Side-chain preferences of a minibinder against HxsD

The target is the His-Xaa-Ser system protein HxsD from Mailhella, or possibly one domain of it: METPFAVSEDGRTGVVYADKLFFSRECVLIVSSIYSEKYYISIAPHEGDRVRITLCEKQGTPVRESLLRSFMNALMDYQVRLDLQKEFGEMRRKIVEYAFSPVK

The starting design is an 86-residue minibinder: NNFEGYDVDEAAKRVKKFLEKNFSEEERQHILKGVLKDLLLDIKYGGYESREEQKFLFKVLKKLAKDFPDDKELQKLIKEVEEKLN

Structure prediction before any mutation:
């Protein structure tokens, strides 16, 4: 049974696997960008229609499983945001337009 | 309850008129929940709008949600967004 993440034996590197069926390119890039402030991030294709995302600590601090779990939760949350934007983004913009329009 | 000269009550009236003209009661409930979910995630991850714009939009949506007090999912979303903005 494959787990979707692992920490290296030296504790300095974490790997997350994201299935392309569920996570878009945009989701992976944006969430990785958020975490890149504190971590070196690499993104590479992986077999089985997955993306391999590697996080390495910039300051030498160990990478913990809790970080990888938080990263995975951020992927899920951001993908839901992207899906909601596709469904409701135009309606939200319309609501804002009417809220700020004195004549509409 | 103002933002850059805009009154929340007047904004809510304009949005309500637009929604009632174009959507059924069920559709309006669905829209409010969807837009609140979208807003909640923008608060969490940062969007293009300022925090002040997010707060104003939320106040408008909260006022509109008062028309649906029995929609427990909607009322829960209102509480969640309010907590994140405080």
């Amino acid at each position: 049974m494959e787990t979707p993440f692992a920490v290296s034996e030296d504790g300095r590197t974490g790997v997350v696997y994201a299935d392309k069926l569920f996570f878009s390119r945009e989701c992976v890039l944006i969430v990785s960008s958020i975490y890149s402030e504190k971590y070196y991030i690499s993104i590479a294709p992986h077999e089985g229609d997955r993306v391999r995302i590697t996080l390495c600590e910039k300051q030498g601090t160990p990478v913990r499983e809790s970080l990888l779990r938080s990263f995975m939760n951020a992927l899920m949350d951001y993908q839901v945001r992207l899906d909601l934007q596709k469904e409701f983004g135009e309606m939200r913009r319309k609501i804002v337009e009417y809220a700020f329009s004195p004549v509409k | 309850n103002n933002f850059e000269g805009y009154d929340v009550d007047e904004a809510a009236k304009r949005v309500k008129k637009f929604l009632e003209k174009n959507f059924s009661e069920e559709e309006r409930q669905h829209i409010l929940k969807g837009v609140l979910k979208d807003l909640l995630l923008d608060i969490k991850y940062g969007g293009y709008e300022s925090r002040e714009e997010q707060k104003f939009l939320f106040k408008v949506l909260k006022k509109l949600a008062k028309d649906f007090p029995d929609d427990k999912e909607l009322q829960k979303l209102i509480k969640e967004v309010e907590e994140k903005l405080n």

The site is a helical stretch of the target from Asp77 to Phe100, with the loop that follows. It is charged around Asp77, Arg81 and Arg92, and largely nonpolar from Ile95 to Phe100. All structures and binding effects described here are computed predictions, not measurements. Each step mutates the binder and is compared with the running best, initially the starting design.

1. Should arginine 14 be changed to tyrosine, isoleucine 31 to valine and leucine 41 to alanine, predicted recognition of the target stays about the same. In helix 1, Arg14 hydrogen-bonds to the target backbone at Tyr98, Ala99 and Ser101, whereas tyrosine only grazes this region. In helix 2, Val31 still meets the target's Met91, while Ala41 loses its Val80. New contacts from binder residues 35 and 38 may compensate. The mutations are not kept.

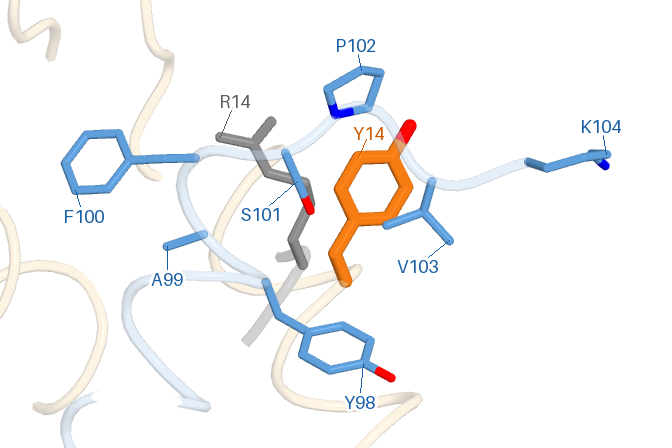
Arginine 14 to tyrosine beside target residues Tyr98 to Lys104, with the old side chain gray, the new one orange and the target's residues blue. In every panel, a dashed line is a polar contact in that particular model; the text goes by what most predictions agree on, which may be fewer bonds.

2. With tyrosine 6 changed to phenylalanine, leucine 41 to phenylalanine and tyrosine 48 to proline, modelled binding is better. In the opening loop, Phe6 gives up a hydrogen bond but still rests on the target's Phe100. Phe41 reaches the target's Val80 and Leu84, a nonpolar pair that plausibly suits its ring, while loop position 48 makes no lasting contact. Credit cannot be divided, and all three are carried forward.

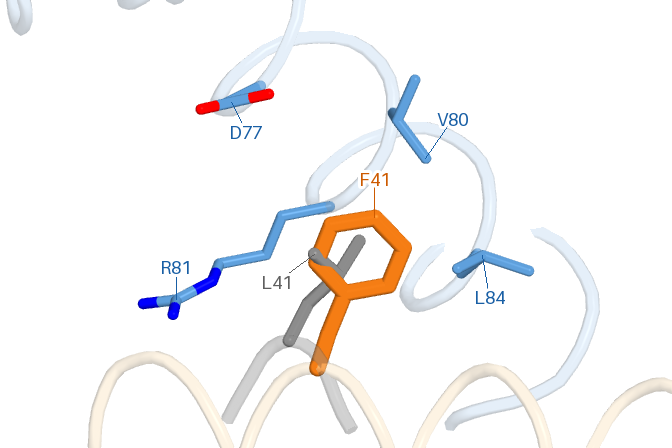
Leucine 41 to phenylalanine, with target Asp77, Val80, Arg81 and Leu84.

3. The predicted binding outcome for aspartate 38 to methionine is a gain. This helix 2 position trades a salt bridge and backbone hydrogen bond with the target's Arg92 for packing against its Arg81, Leu84, Gln85, Phe88 and Arg92. A flexible nonpolar chain apparently gains more by covering this surface than aspartate does by pairing charges. Met38 joins the running best.

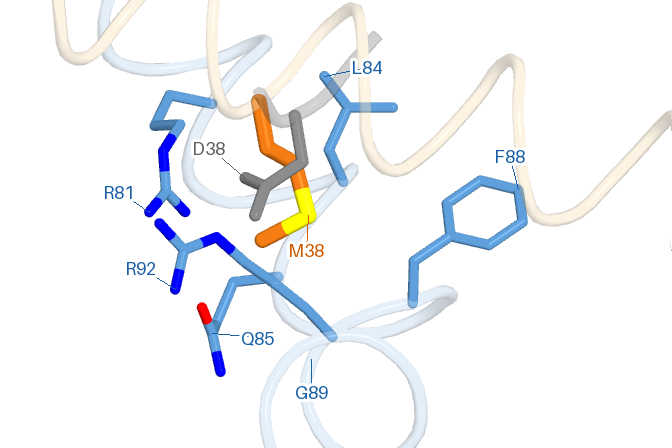
Aspartate 38 to methionine, with target Arg81, Leu84, Gln85, Phe88 and Arg92.

4. The leucine 57 to phenylalanine variant likely engages the target more strongly, according to the prediction. From helix 3, leucine touches only the target's Val96, whereas phenylalanine also reaches Ile95, Ala99 and Phe100. The larger ring seems to fill this hydrophobic patch more completely, and it is retained.

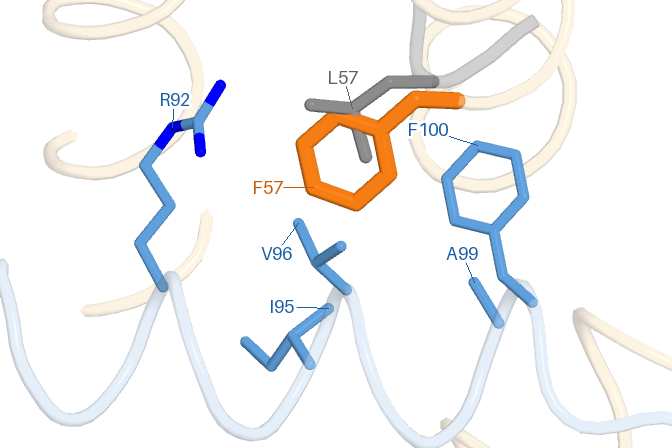
Leucine 57 to phenylalanine, with target Ile95, Val96, Ala99 and Phe100.

5. Changing histidine 30, aspartate 42 and phenylalanine 56 each to tyrosine probably brings a loss in computed affinity. Tyr30 keeps the contacts with the target's Glu87 and Phe88, and Tyr56 that with its Phe100. Tyr42, in helix 2, exchanges salt bridges with the target's Arg81 and Arg92 for a hydrogen bond to its Gln85, and binder Lys44 loses its salt bridge to target Asp77. The missing charge pairs are a plausible cause, though untested alone. The variant is dropped.

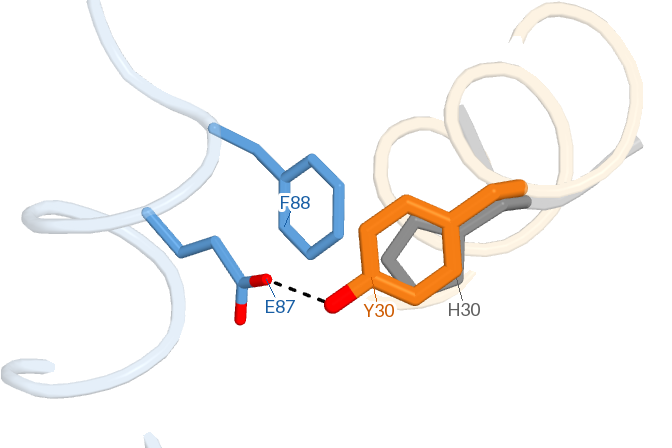
Histidine 30 to tyrosine, with target Glu87 and Phe88.

6. Should phenylalanine 23 become lysine, methionine 38 aspartate and glycine 47 lysine, recognition is expected to deteriorate sharply. Lys23, in a loop, scarcely reaches the target's Met91, on which phenylalanine rests, and Lys47 finds no stable partner. Asp38 pairs with the target's Arg81 and Arg92 but abandons its Leu84 and Phe88. This agrees with step 3, although all three mutations may contribute. None is kept.

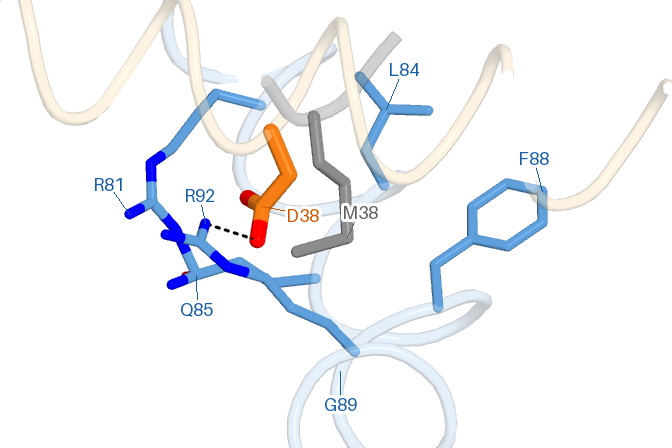
Methionine 38 to aspartate, with target Arg81, Leu84, Phe88 and Arg92.

7. Under valine 8 to alanine, predicted binding is essentially unaffected. Neither side chain at this helix 1 position holds a contact with the target, which probably explains the indifference. Valine stays.

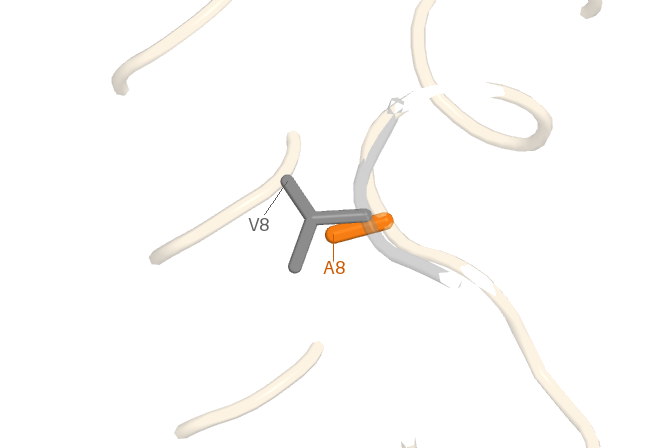
Valine 8 to alanine, with no target residue near enough to be drawn.

8. The computed outcome for phenylalanine 3 to tryptophan, isoleucine 31 to glutamine and phenylalanine 57 to lysine is a large loss. Trp3 still meets the target's Phe100, and Gln31 its Met91 and now Phe88. Lys57, however, retains only Ile95 of four target partners, and binder Arg14 loses two hydrogen bonds. A charge on the hydrophobic patch is the likeliest cause, though it is not isolated. The set is discarded.

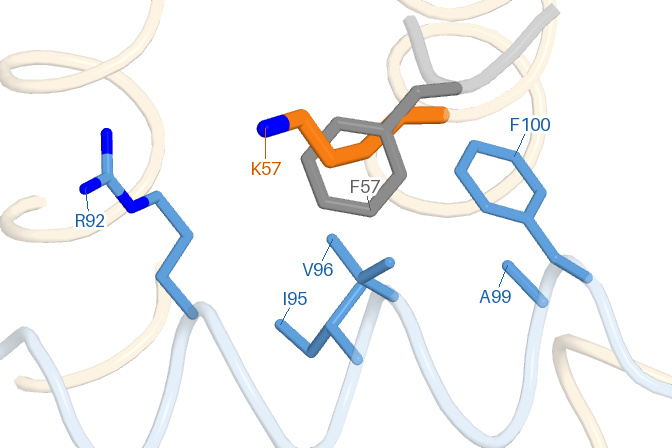
Phenylalanine 57 to lysine, with target Ile95, Val96, Ala99 and Phe100.

9. The valine 15 to phenylalanine variant's modelled engagement with the target fades greatly. Valine, in helix 1, sits against the target's Ile95, Tyr98 and Ala99. The ring loses Ala99 and reaches Lys94, while neighbouring binder Arg14 loses all three hydrogen bonds to the target backbone. The space appears too tight for a ring, which may displace the helix. Val15 remains.

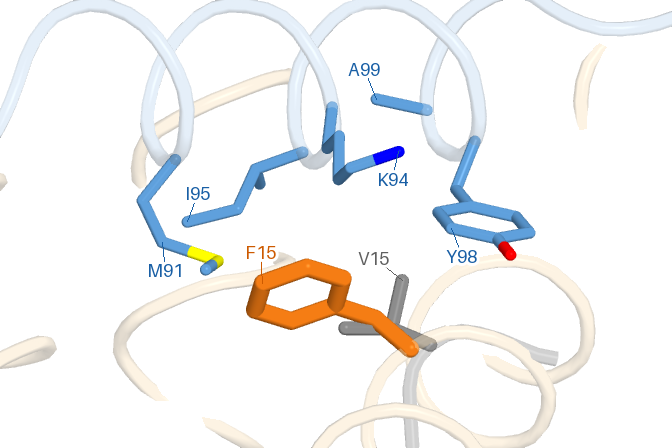
Valine 15 to phenylalanine, with target Lys94, Ile95, Tyr98 and Ala99.

10. Changing arginine 14 to lysine, glycine 34 to arginine and phenylalanine 41 to serine probably makes no real difference to predicted affinity. Lys14 keeps hydrogen bonds only to the target's Ser101. Ser41 gives up broad packing but hydrogen-bonds to the target's Arg81, and Arg34, in helix 2, adds a salt bridge to its Glu87 and packing on Leu84 and Phe88. Gains and losses may cancel, and the running best stands.

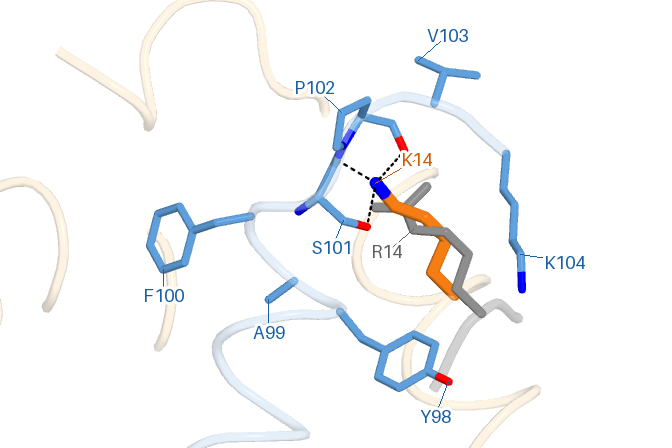
Arginine 14 to lysine, with target residues Tyr98 to Lys104.

11. Should lysine 37 become isoleucine, methionine 38 leucine and proline 48 phenylalanine, predicted recognition deteriorates. Ile37 still touches the target's Leu84, Leu38 keeps all of methionine's target partners except Gly89, and Phe48 has none. Binder Phe57 slips from the target's Ala99 and Phe100, but the contacts point to no particular mutation. All are dropped.

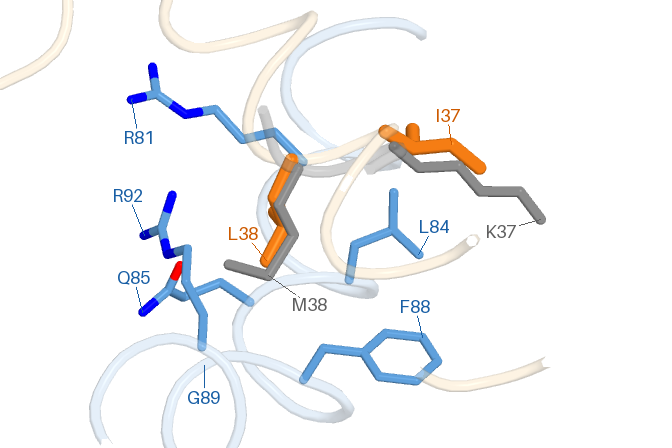
Methionine 38 to leucine and lysine 37 to isoleucine, with target Leu84, Gln85, Phe88, Gly89 and Arg92.

12. Under tyrosine 45 to asparagine, computed binding is worse. Near the end of helix 2, tyrosine both packs against and hydrogen-bonds to the target's Asp77. Asparagine makes no lasting contact, and binder Gly46 loses its backbone hydrogen bond to target Arg81. In this setting the shorter side chain seems to leave the edge of the interface unsupported, and tyrosine is retained.

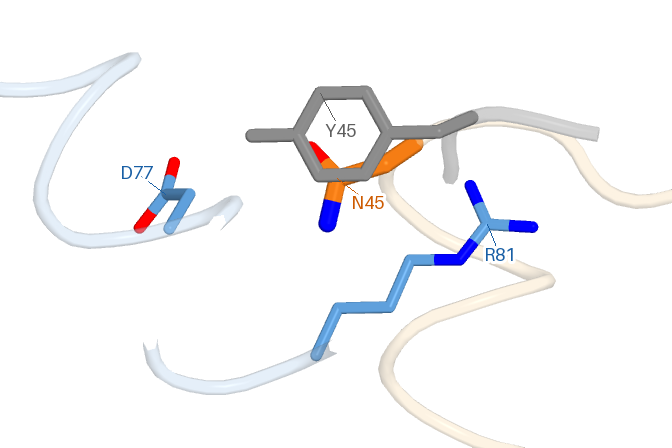
Tyrosine 45 to asparagine, with target Asp77 and Arg81.

13. For methionine 38 to isoleucine, the predicted outcome against the running best is a loss. Isoleucine touches the target's Arg81, Leu84 and Arg92 but no longer its Gln85, Phe88 or Gly89. Hydrophobicity alone is thus insufficient, and methionine's unbranched reach probably matters. Met38 stays.

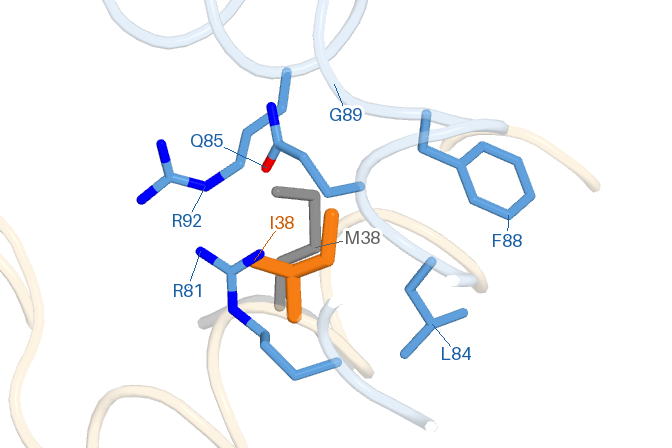
Methionine 38 to isoleucine, with target Arg81, Leu84, Gln85, Phe88, Gly89 and Arg92.

14. The variant combining arginine 14 to glutamate, valine 15 to phenylalanine and histidine 30 to phenylalanine is predicted to engage the target far more weakly. No reliable bound arrangement emerges, so new contacts cannot be described. Phe15 is damaging alone in step 9; in addition, glutamate cannot donate arginine's hydrogen bonds, nor can phenylalanine replace histidine's bond to the target's Glu87. The variant is rejected.

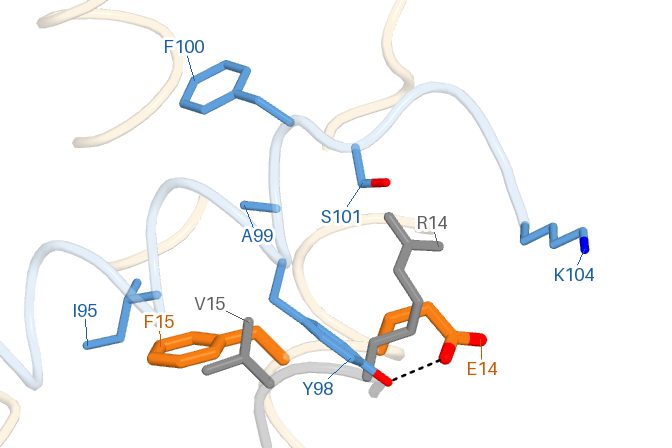
Valine 15 to phenylalanine and arginine 14 to glutamate, with target Ile95, Tyr98, Ala99 and Ser101.

15. Changing glycine 34 to valine, tyrosine 45 to asparagine and phenylalanine 56 to valine probably leaves modelled affinity much as it is. Val34 settles on the target's Phe88, which glycine hardly touches, and Val56 still meets its Phe100. Asn45 again loses the target's Asp77 but now touches Tyr78. The penalty of step 12 seems to be offset, perhaps by these new contacts. The running best is unchanged.

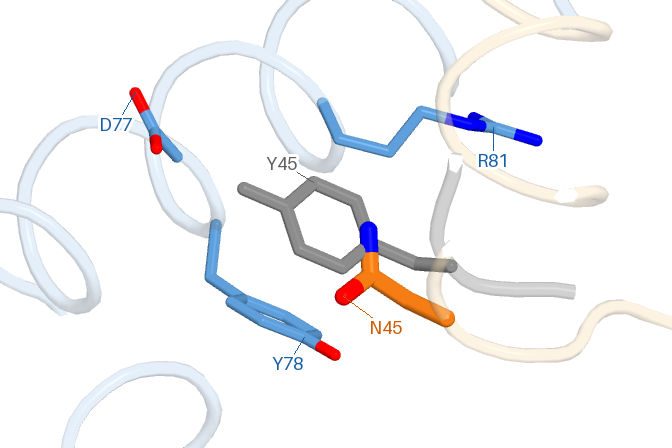
Tyrosine 45 to asparagine, with target Asp77, Tyr78 and Arg81.

16. Should leucine 36 become phenylalanine, leucine 40 tyrosine and aspartate 71 asparagine, recognition is predicted to improve. Positions 36 and 40 lie in helix 2 and position 71 in a loop, and none holds a contact with the target before or after. Binder Tyr45 gains packing on target Arg81, while Met38 loses target Gly89. These shifts do not explain the gain, which may arise within the binder's own fold. All three are kept.

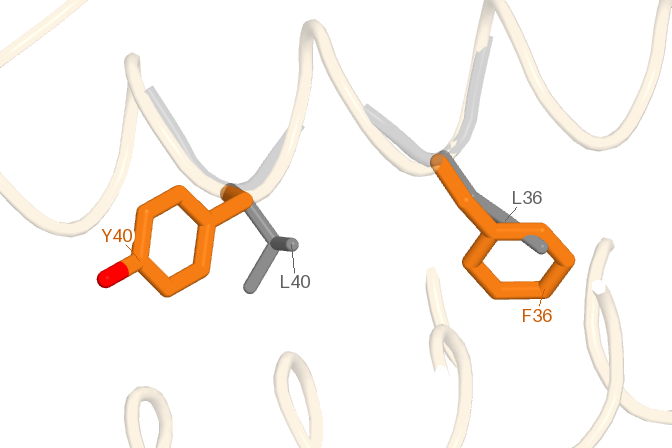
Leucine 36 to phenylalanine and leucine 40 to tyrosine, with no target residue near enough to be drawn.

The best design overall carries the mutations of steps 2, 3, 4 and 16. It is predicted to bind far better than the starting design, with a confidently modelled interface. Its sequence is: NNFEGFDVDEAAKRVKKFLEKNFSEEERQHILKGVFKMLYFDIKYGGPESREEQKFFFKVLKKLAKDFPDNKELQKLIKEVEEKLN

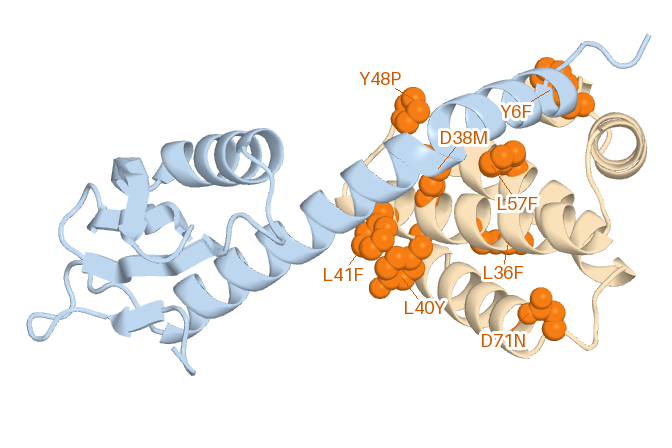
The final complex, with the target pale blue, the binder pale orange and the side chains that differ from the start as orange spheres.

The predictions favor nonpolar side chains matched in shape to this target, with the clearest evidence at three binder positions. Position 38 prefers a long, flexible methionine across the target's Leu84, Gln85, Phe88 and Arg92. Position 57 prefers phenylalanine over the target's Ile95, Val96, Ala99 and Phe100, and position 15 a compact valine beside its Tyr98 and Ala99.

Around this core, the favored design places Tyr45 and Lys44 at the target's Asp77, Asp42 at its Arg81 and Arg92, and Phe23 on its Met91. Binder Arg14 bonds to the end of the target helix and Phe41 covers the target's Val80 and Leu84, though both can be replaced in some combinations without predicted cost. The computed results argue against a ring at 15, aspartate or isoleucine at 38, and shortening 45 on its own. Less directly, they argue against lysine at 57 or 23 and against removing the charge at 42.